Engineer: The target is a homing endonuclease LAGLIDADG domain-containing protein from Candidatus Micrarchaeota.

Target sequence: MRIKMTPELAYLIGLWKGRRVPSGIGIRGSGEIREIFLKEIMKTLKIPPEKIQMTDRDVYFYHSAYRTFFEGAEKNQIDVFRKRNRYSSSYVAGMFDSCGGVEGDTPYLARASYKDQMLLELLGFRTRFIKGRLAIMTPREFIVFVKDSMKHSEVKKALMRSGNERDRR

Starting minibinder: MSKKERKLIQMLRVFNWIRNESKEEPLDEDEYDVLVGLIAFISKLAKSLGIKITEEELIESFPDKEIREKLRRKLKAYKRRQRRAQ

Folding the sequences together gives this model.
């Protein structure tokens, strides 16, 4: 089977990479992020609920072709997602829904690598590592880029609020 | 809480999420396919736990008659495909 990148799959890979579990394809998480992951793998990947494994902390499934594809896309993320389009906006939205937050008025990615920083810089966002988190120094531009692809309601609400800071500055 | 009970709760939450979204936006074909698989699975898993949650109850929880009718048709077709794959 040949797997093709779609915006939906890009979102799911972004969601997955920062929370990935060692078994199969899965994430560590609870609450809304787990529900998003479950819905997306059933909708986008057609994984039947019978094949989904769950523990207290992890949700995952086994699929060798998707595992190879997910790992390949993440390994080569600069080549795959460096241009602004539906694929990169979905991928970054997935990353932010999974590992994003806001401290004060500054959005950040937890558990980000220097490769993630390079990707965001190539996409046109200024960033800095601050106390192990990748701070996004251009929040309004970032919000425009990801908001329509984000699915995590609480994270999205926090991000949108950071963009409204113009009235306080 | 057992693994099966945890899975039942999680799948019910995904089912409820899609149902709530259907109140705001029309469902696409992929969402219908997800719902059909969930309806069959939730009912079967609940039964194995001694909990009565029927496919008809899940379908009837949708207020829109057109959605209920489409789910019934798709669920019937889904079960036919499952028997052939066996």
């Amino acid at each position: 089977m040949r797997i093709k990148m779609t915006p939906e799959l890009a979102y799911l890979i972004g969601l997955w990479k920062g929370r990935r579990v060692p078994s199969g394809i899965g994430i560590r998480g609870s609450g809304e992020i787990r529900e998003i992951f479950l819905k997306e793998i059933m909708k986008t990947l057609k994984i039947p609920p019978e094949k989904i494994q769950m523990t207290d902390r992890d949700v995952y499934f086994y699929h060798s072709a998707y595992r190879t594809f997910f790992e390949g896309a993440e390994k080569n993320q600069i080549d795959v997602f460096r241009k602004r389009n539906r694929y990169s906006s979905s991928y970054v939205a997935g990353m932010f829904d999974s590992c994003g937050g806001v401290e004060g008025d500054t959005p950040y990615l937890a558990r980000a690598s220097y490769k993630d920083q390079m990707l965001l810089e190539l996409l046109g966002f200024r960033t800095r590592f601050i106390k192990g988190r990748l701070a996004i120094m251009t929040p309004r531009e970032f919000i425009v880029f990801v908001k329509d692809s984000m699915k995590h309601s609480e994270v999205k609400k926090a991000l949108m609020r950071s963009g409204n800071e113009r009235d306080r500055r | 809480m057992s693994k099966k009970e945890r899975k039942l709760i999680q799948m019910l939450r995904v089912f409820n999420w899609i149902r709530n979204e259907s109140k705001e936006e029309p469902l696409d074909e992929d969402e219908y396919d997800v719902l059909v698989g969930l309806i069959a699975f939730i009912s079967k898993l609940a039964k194995s736990l001694g909990i009565k949650i029927t496919e008809e109850e899940l379908i009837e929880s949708f207020p829109d008659k057109e959605i209920r009718e489409k789910l019934r048709r798709k669920l019937k077709a889904y079960k036919r495909r499952q028997r052939r794959a066996q």

Analyst: All structures and outcomes here are computed predictions, with no experimental check.

Engineer: The first mutant changes binder Arg13 to Glu in helix 1 and Val34 to Leu in helix 2. What happens?

Analyst: Predicted binding is weaker, so the start remains the parent sequence. Arg13 rests against target Glu35, and Glu there puts like charges together. Leu34 keeps valine's contacts with target Met42 and Lys43 and adds Lys39. Repulsion is a plausible cause, though the swaps aren't separated.

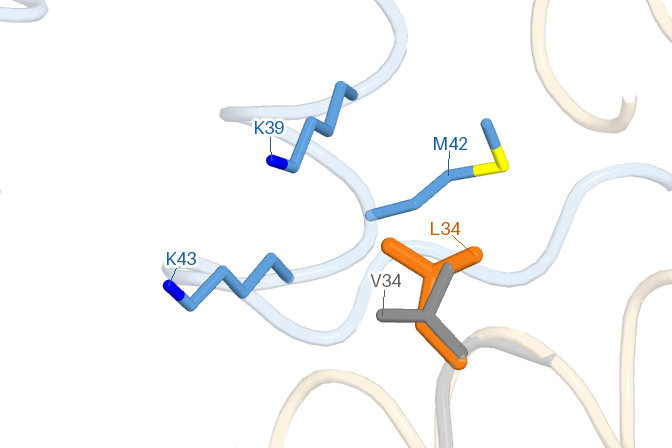
Val34 to Leu beside target Lys39, Met42 and Lys43, with the old side chain gray, the new one orange and target residues blue. Only one of the repeated predictions is pictured each time, with dashes for its possible hydrogen bonds; a bond that most other predictions lack is treated as absent in the text.

Engineer: What about Lys3 to Arg, in helix 1?

Analyst: Predicted binding is about the same, and the swap isn't kept. Lysine only grazes target Met54, and arginine merely brushes Met54 and Thr55.

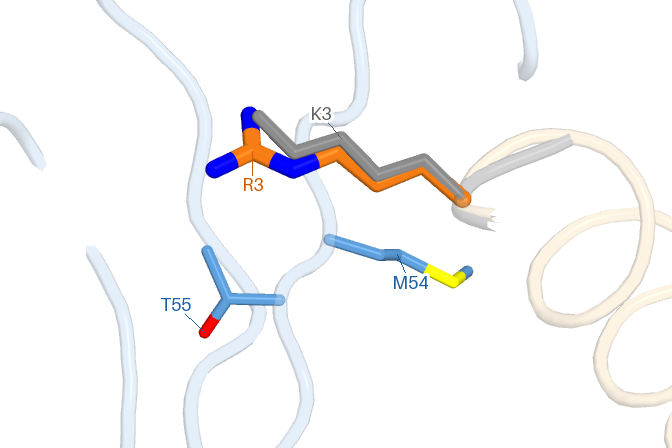
Lys3 to Arg near target Met54 and Thr55.

Engineer: And Glu31 to Asp in helix 2, Glu57 to Met in helix 3 and Tyr78 to Phe in helix 4?

Analyst: Together they are predicted to improve binding, and this becomes the parent sequence. Glu31 forms a salt bridge with target Lys43, while the shorter Asp pairs with both Lys39 and Lys43. Position 57 has no steady target contact either way, and Phe78 loses tyrosine's faint touch on target Glu50. The extra charge pairing may help, but no swap can take sole credit.

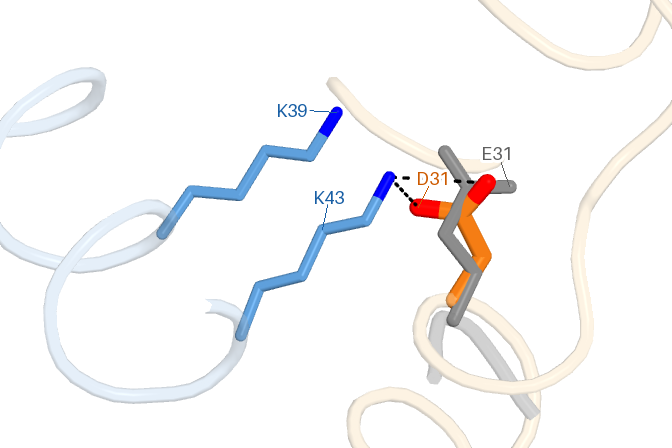
Glu31 to Asp with target Lys39 and Lys43.

Engineer: How does Gly37 to Met, in helix 2, fare?

Analyst: It leaves predicted binding essentially unchanged, so Gly stays. Glycine hardly reaches target Pro49, whereas methionine lies against Met42, Pro48 and Pro49. Added hydrophobic contact doesn't automatically bring a gain.

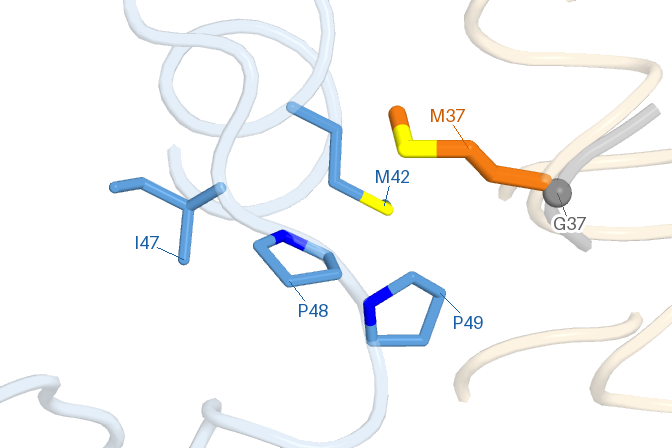
Gly37 to Met near target Met42, Ile47, Pro48 and Pro49.

Engineer: Suppose we combine Arg13 to Leu, Ile18 to Leu and Phe41 to Arg?

Analyst: Predicted binding is far weaker, and the mutant is dropped. It has no reliable modelled placement, so its contacts are unknown. In the parent sequence, Arg13 meets target Glu35, Ile18 meets Lys39, and Phe41, in helix 2, covers Pro49 and Glu50. Replacing a ring on proline with a charged chain could be costly, but that is conjecture.

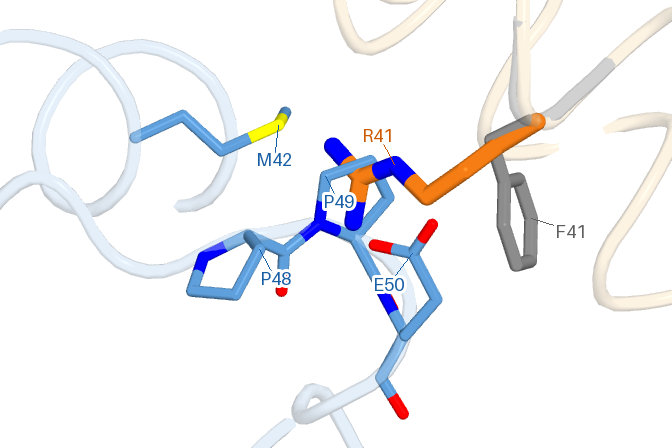
Phe41 to Arg, laid onto the earlier design's pose, with target Met42, Pro48, Pro49 and Glu50.

Engineer: What does Ile18 to Met do, in helix 1?

Analyst: This mutant is predicted to bind more tightly and becomes the parent sequence. Both residues lean on target Lys39, and flexible methionine may fit its hydrocarbon stem better. Binder Trp17 also gains a hydrogen bond to target Glu32. However, binder Glu21 loses its salt bridge to Lys39 and sits near the like-charged Glu32, so the contacts give only a partial explanation.

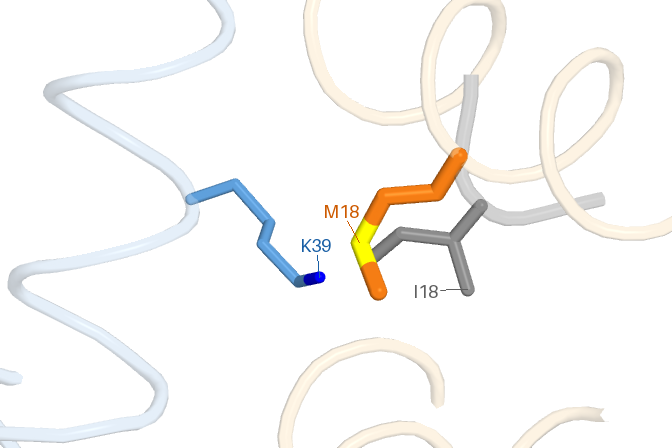
Ile18 to Met against target Lys39.

Engineer: And binder Leu38 to Met, in helix 2?

Analyst: That is predicted to impair binding, so Leu stays. Either side chain touches target Met42, and the contacts don't explain the difference. Leucine's shape may simply fit better.

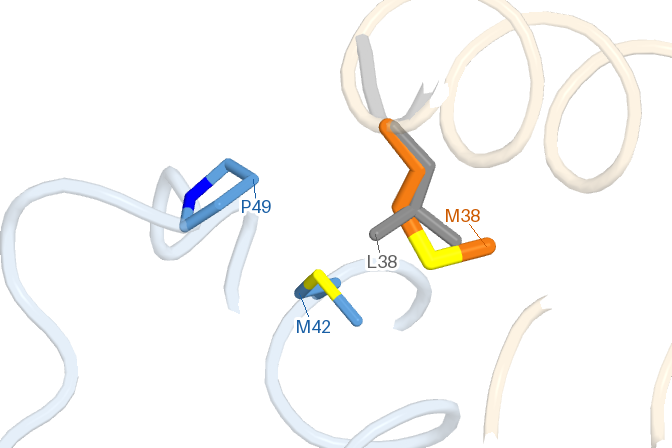
Binder Leu38 to Met near target Met42 and Pro49.

Engineer: Next come Gln10 to Tyr, Met11 to Gln and Val14 to Ile, all in helix 1.

Analyst: The mutant is predicted to bind much more weakly and is set aside. Tyr10 lacks glutamine's hydrogen bonds to target Arg34 and Glu35. Gln11 hydrogen-bonds to the target's Pro49 backbone and touches Met54, but gives up methionine's packing against Met42, Pro49 and Ile52. Ile14 keeps target Glu35 and Leu38 but loses Lys39. Polar and greasy contacts both suffer, so the blame can't be assigned.

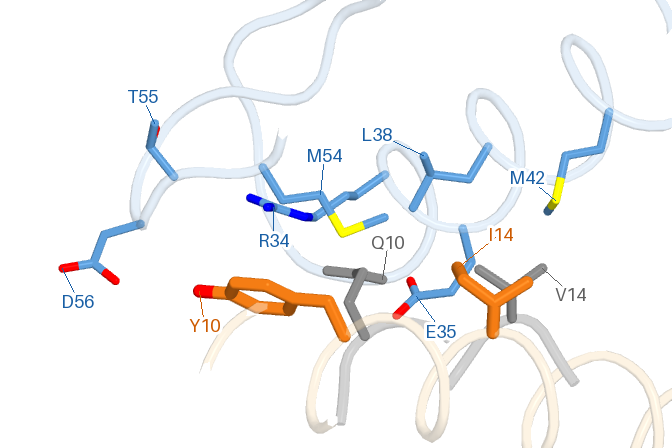
Gln10 to Tyr and Val14 to Ile, with target residues including Arg34, Glu35, Leu38 and Met54.

Engineer: What about Lys7 to Tyr in helix 1, with Asp31 to Thr and binder Leu38 to Phe?

Analyst: Predicted binding is much weaker, and none is kept. Lys7 hydrogen-bonds to the backbone of target Pro49 and Ile52, while tyrosine bonds to that of Met54 instead. Thr31 trades the salt bridges to target Lys39 and Lys43 for a hydrogen bond to Lys46. Phe38 adds target Pro49 to Met42, and binder Gln10 loses its hydrogen bonds. Any of these could contribute.

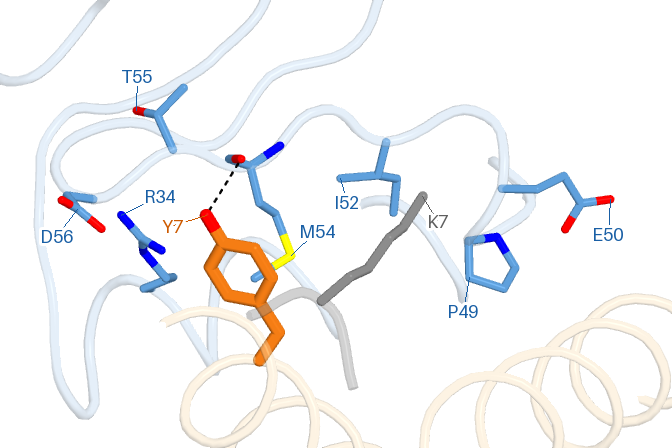
Lys7 to Tyr, with target residues including Pro49, Ile52, Met54 and Thr55.

Engineer: Now take Asp28 to Phe, in the loop before helix 2, plus Asp30 to Ser and Phe41 to Val.

Analyst: These are predicted to impair binding severely, so the parent sequence stands. Asp28 pairs with target Lys43 and Asp30 with Lys46, but their uncharged replacements only skim Lys43. Val41 still meets target Pro49 and Glu50, with a smaller side chain. Removing acids from beside these lysines probably accounts for some of the loss.

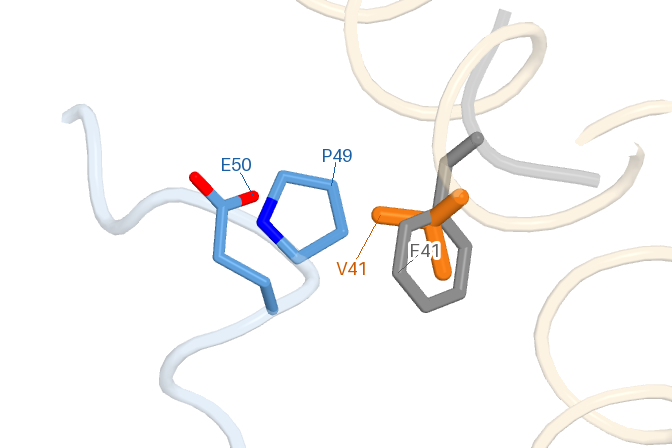
Phe41 to Val beside target Pro49 and Glu50.

Engineer: How about binder Leu38 to Ile?

Analyst: Binding is predicted to weaken, and Leu remains. Isoleucine still touches target Met42, so again the contacts don't show why. Together with the methionine result, this suggests that shape matters here as well as hydrophobicity.

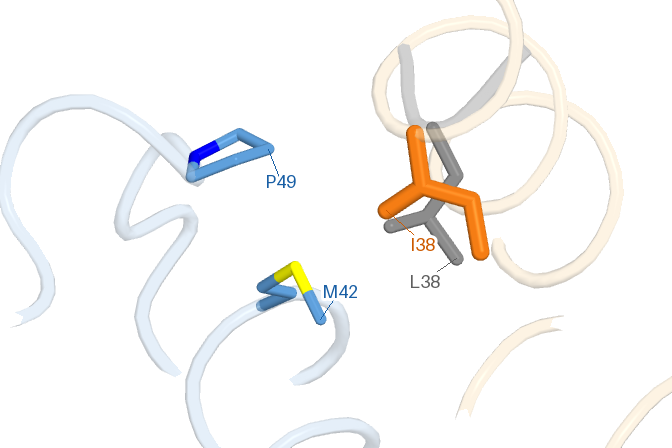
Binder Leu38 to Ile near target Met42 and Pro49.

Engineer: And Asp28 to Ser?

Analyst: It is predicted to bind more weakly, so Asp stays. The salt bridge to target Lys43 gives way to a glancing touch, and binder Gln10 and Trp17 lose hydrogen bonds to target Glu35 and Glu32. This single swap supports a role for negative charge in the loop.

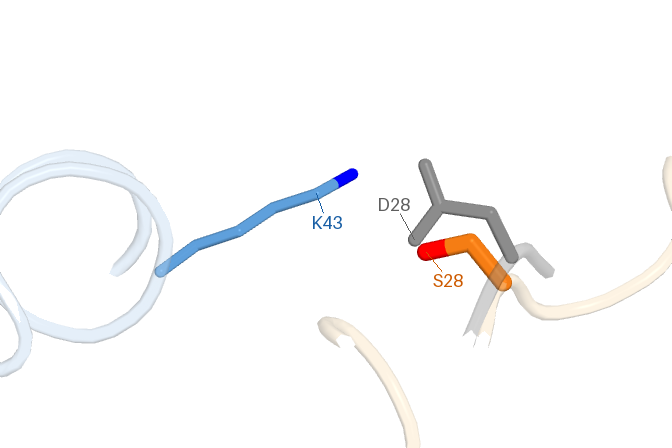
Asp28 to Ser beside target Lys43.

Engineer: What happens with Lys7 to Arg, Arg13 to Ser and Asp30 to Glu?

Analyst: Predicted binding barely moves, and they aren't adopted. Arg7 preserves the backbone hydrogen bonds to target Pro49 and Ile52, and Glu30 preserves the salt bridge to Lys46. Ser13 stays against target Glu35 and adds a hydrogen bond. Retaining each position's role may explain the tolerance.

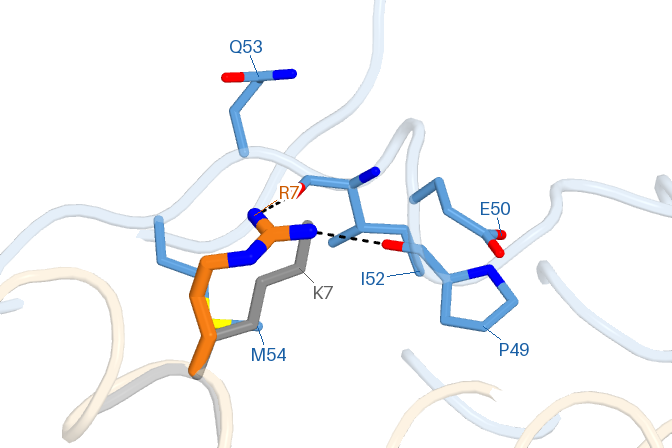
Lys7 to Arg near target Pro49, Glu50, Ile52, Gln53 and Met54.

Engineer: And Gln10 to Thr with Met18 to Phe?

Analyst: The pair is predicted to impair binding greatly and is discarded. Thr10 still touches target Arg34 and Met54, but loses glutamine's hydrogen bonds and its contact with target Leu38. Phe18 stays on target Lys39, while binder Asp31 loses its salt bridge to that lysine. Threonine may be too short, the ring too bulky, or both.

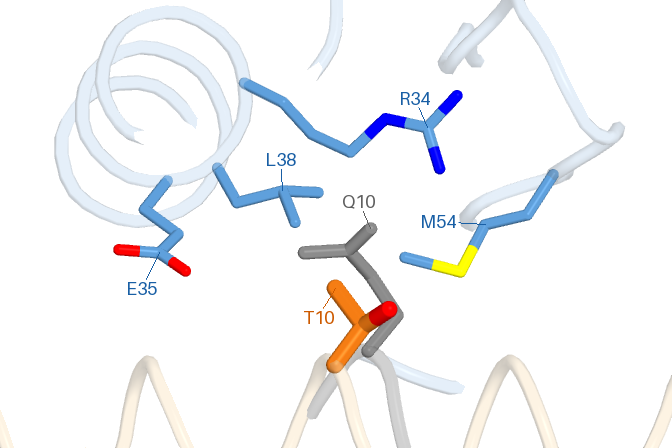
Gln10 to Thr near target Arg34, Glu35, Leu38 and Met54.

Engineer: What does Met11 to Trp do?

Analyst: Predicted binding is much the same, so Met stays. Tryptophan keeps target Met42, Pro49 and Ile52 and adds Leu38 and Met54, but binder Lys7 loses its backbone hydrogen bonds. The gain and loss may cancel.

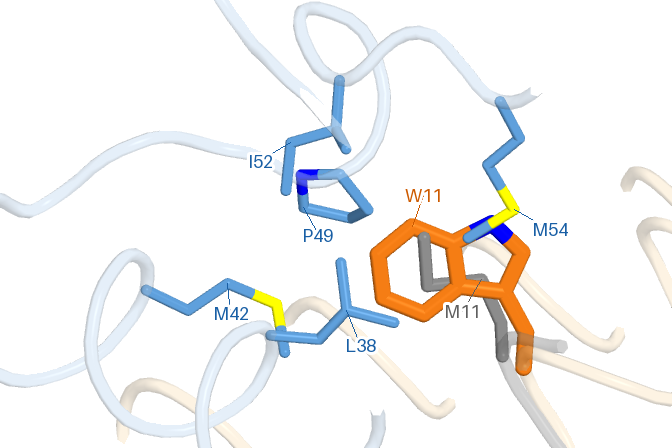
Met11 to Trp among target Leu38, Met42, Pro49, Ile52 and Met54.

Engineer: How about Ile9 to Ala in helix 1, with Glu55 to Asp in helix 3?

Analyst: Predicted binding is stronger, making this the parent sequence. Neither position has steady target contact before or after, though binder Arg13 gains a salt bridge to target Glu35. The effect may be indirect, perhaps through how helix 1 sits, and neither swap is isolated.

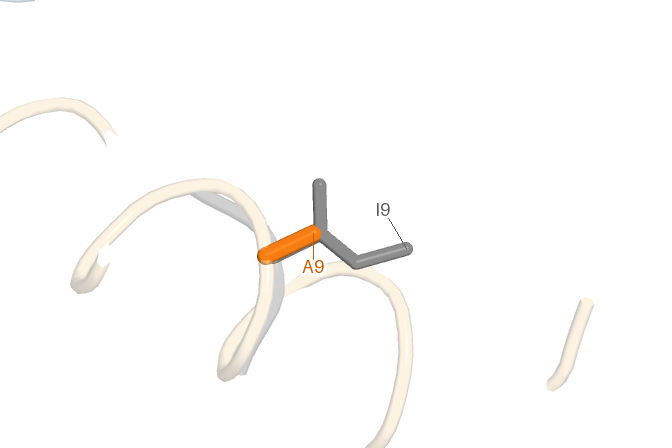
Ile9 to Ala, with no target residue close enough to be drawn.

Engineer: And Trp17 to Ser, in helix 1?

Analyst: There is no real change in predicted binding, and Trp stays. Tryptophan hydrogen-bonds to target Glu32 and lies across Glu35, Ile36 and Lys39, whereas serine scarcely reaches Glu35. Binder Glu21 moves away from Glu32 and regains its salt bridge to Lys39, which may compensate.

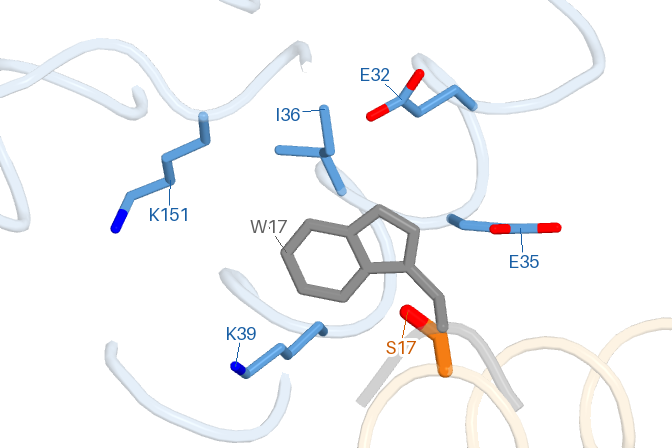
Trp17 to Ser near target Glu32, Glu35, Ile36, Lys39 and Lys151.

Engineer: What about Gln10 to Asp?

Analyst: It is predicted to impair binding, so Gln stays. Aspartate forms a salt bridge with target Arg34, but loses the hydrogen bond to Glu35 and the packing against Arg34 and Leu38. Glutamine's neutral amide can both donate and accept hydrogen bonds, which probably suits this mix of charges. Tyr and Thr lose those bonds too.

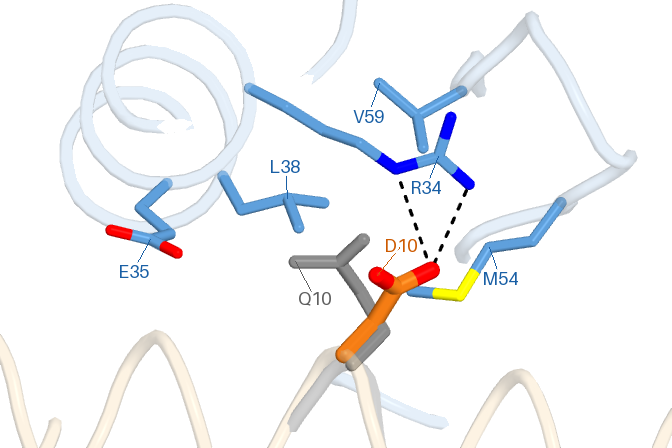
Gln10 to Asp near target Arg34, Glu35, Leu38, Met54 and Val59.

Engineer: Which design is best overall?

Analyst: The one carrying Ile9 to Ala, Ile18 to Met, Glu31 to Asp, Glu55 to Asp, Glu57 to Met and Tyr78 to Phe. It is predicted to bind far more tightly than the start, with a confidently modelled interface.

Final sequence: MSKKERKLAQMLRVFNWMRNESKEEPLDEDDYDVLVGLIAFISKLAKSLGIKITDEMLIESFPDKEIREKLRRKLKAFKRRQRRAQ

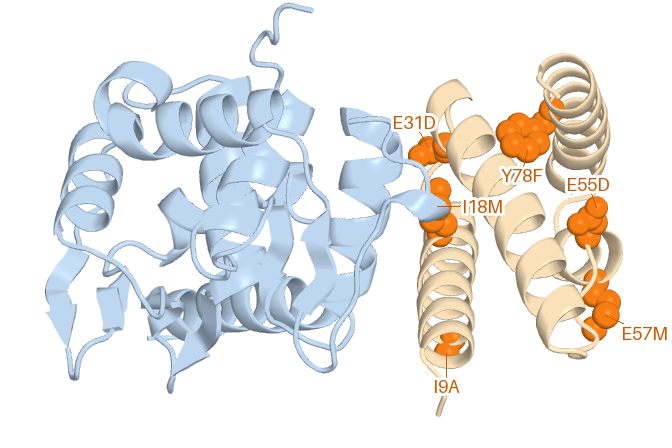
The final complex, with the target pale blue, the binder pale orange and side chains that differ from the start as orange spheres.

Engineer: So what does this target want from a binder?

Analyst: The predictions favor hydrophobic cover from helices 1 and 2 over target Leu38, Met42, Pro49 and Ile52, supplied by binder Met11, Val14, Val34, Leu38 and Phe41. Binder position 38 prefers Leu to Met or Ile, and position 18 prefers Met to Ile against target Lys39.

Around that patch, they favor acids at binder positions 28, 30 and 31, facing target Lys39, Lys43 and Lys46. Gln10 suits target Arg34 and Glu35, and Lys or Arg at binder position 7 reaches the target backbone.

They argue against removing those acids or replacing Gln10 and, less certainly, against replacing Phe41 or putting an acid at position 13 beside target Glu35. Extra bulk at binder positions 11 and 37 brings no predicted gain, and Trp17 appears replaceable despite its broad contact.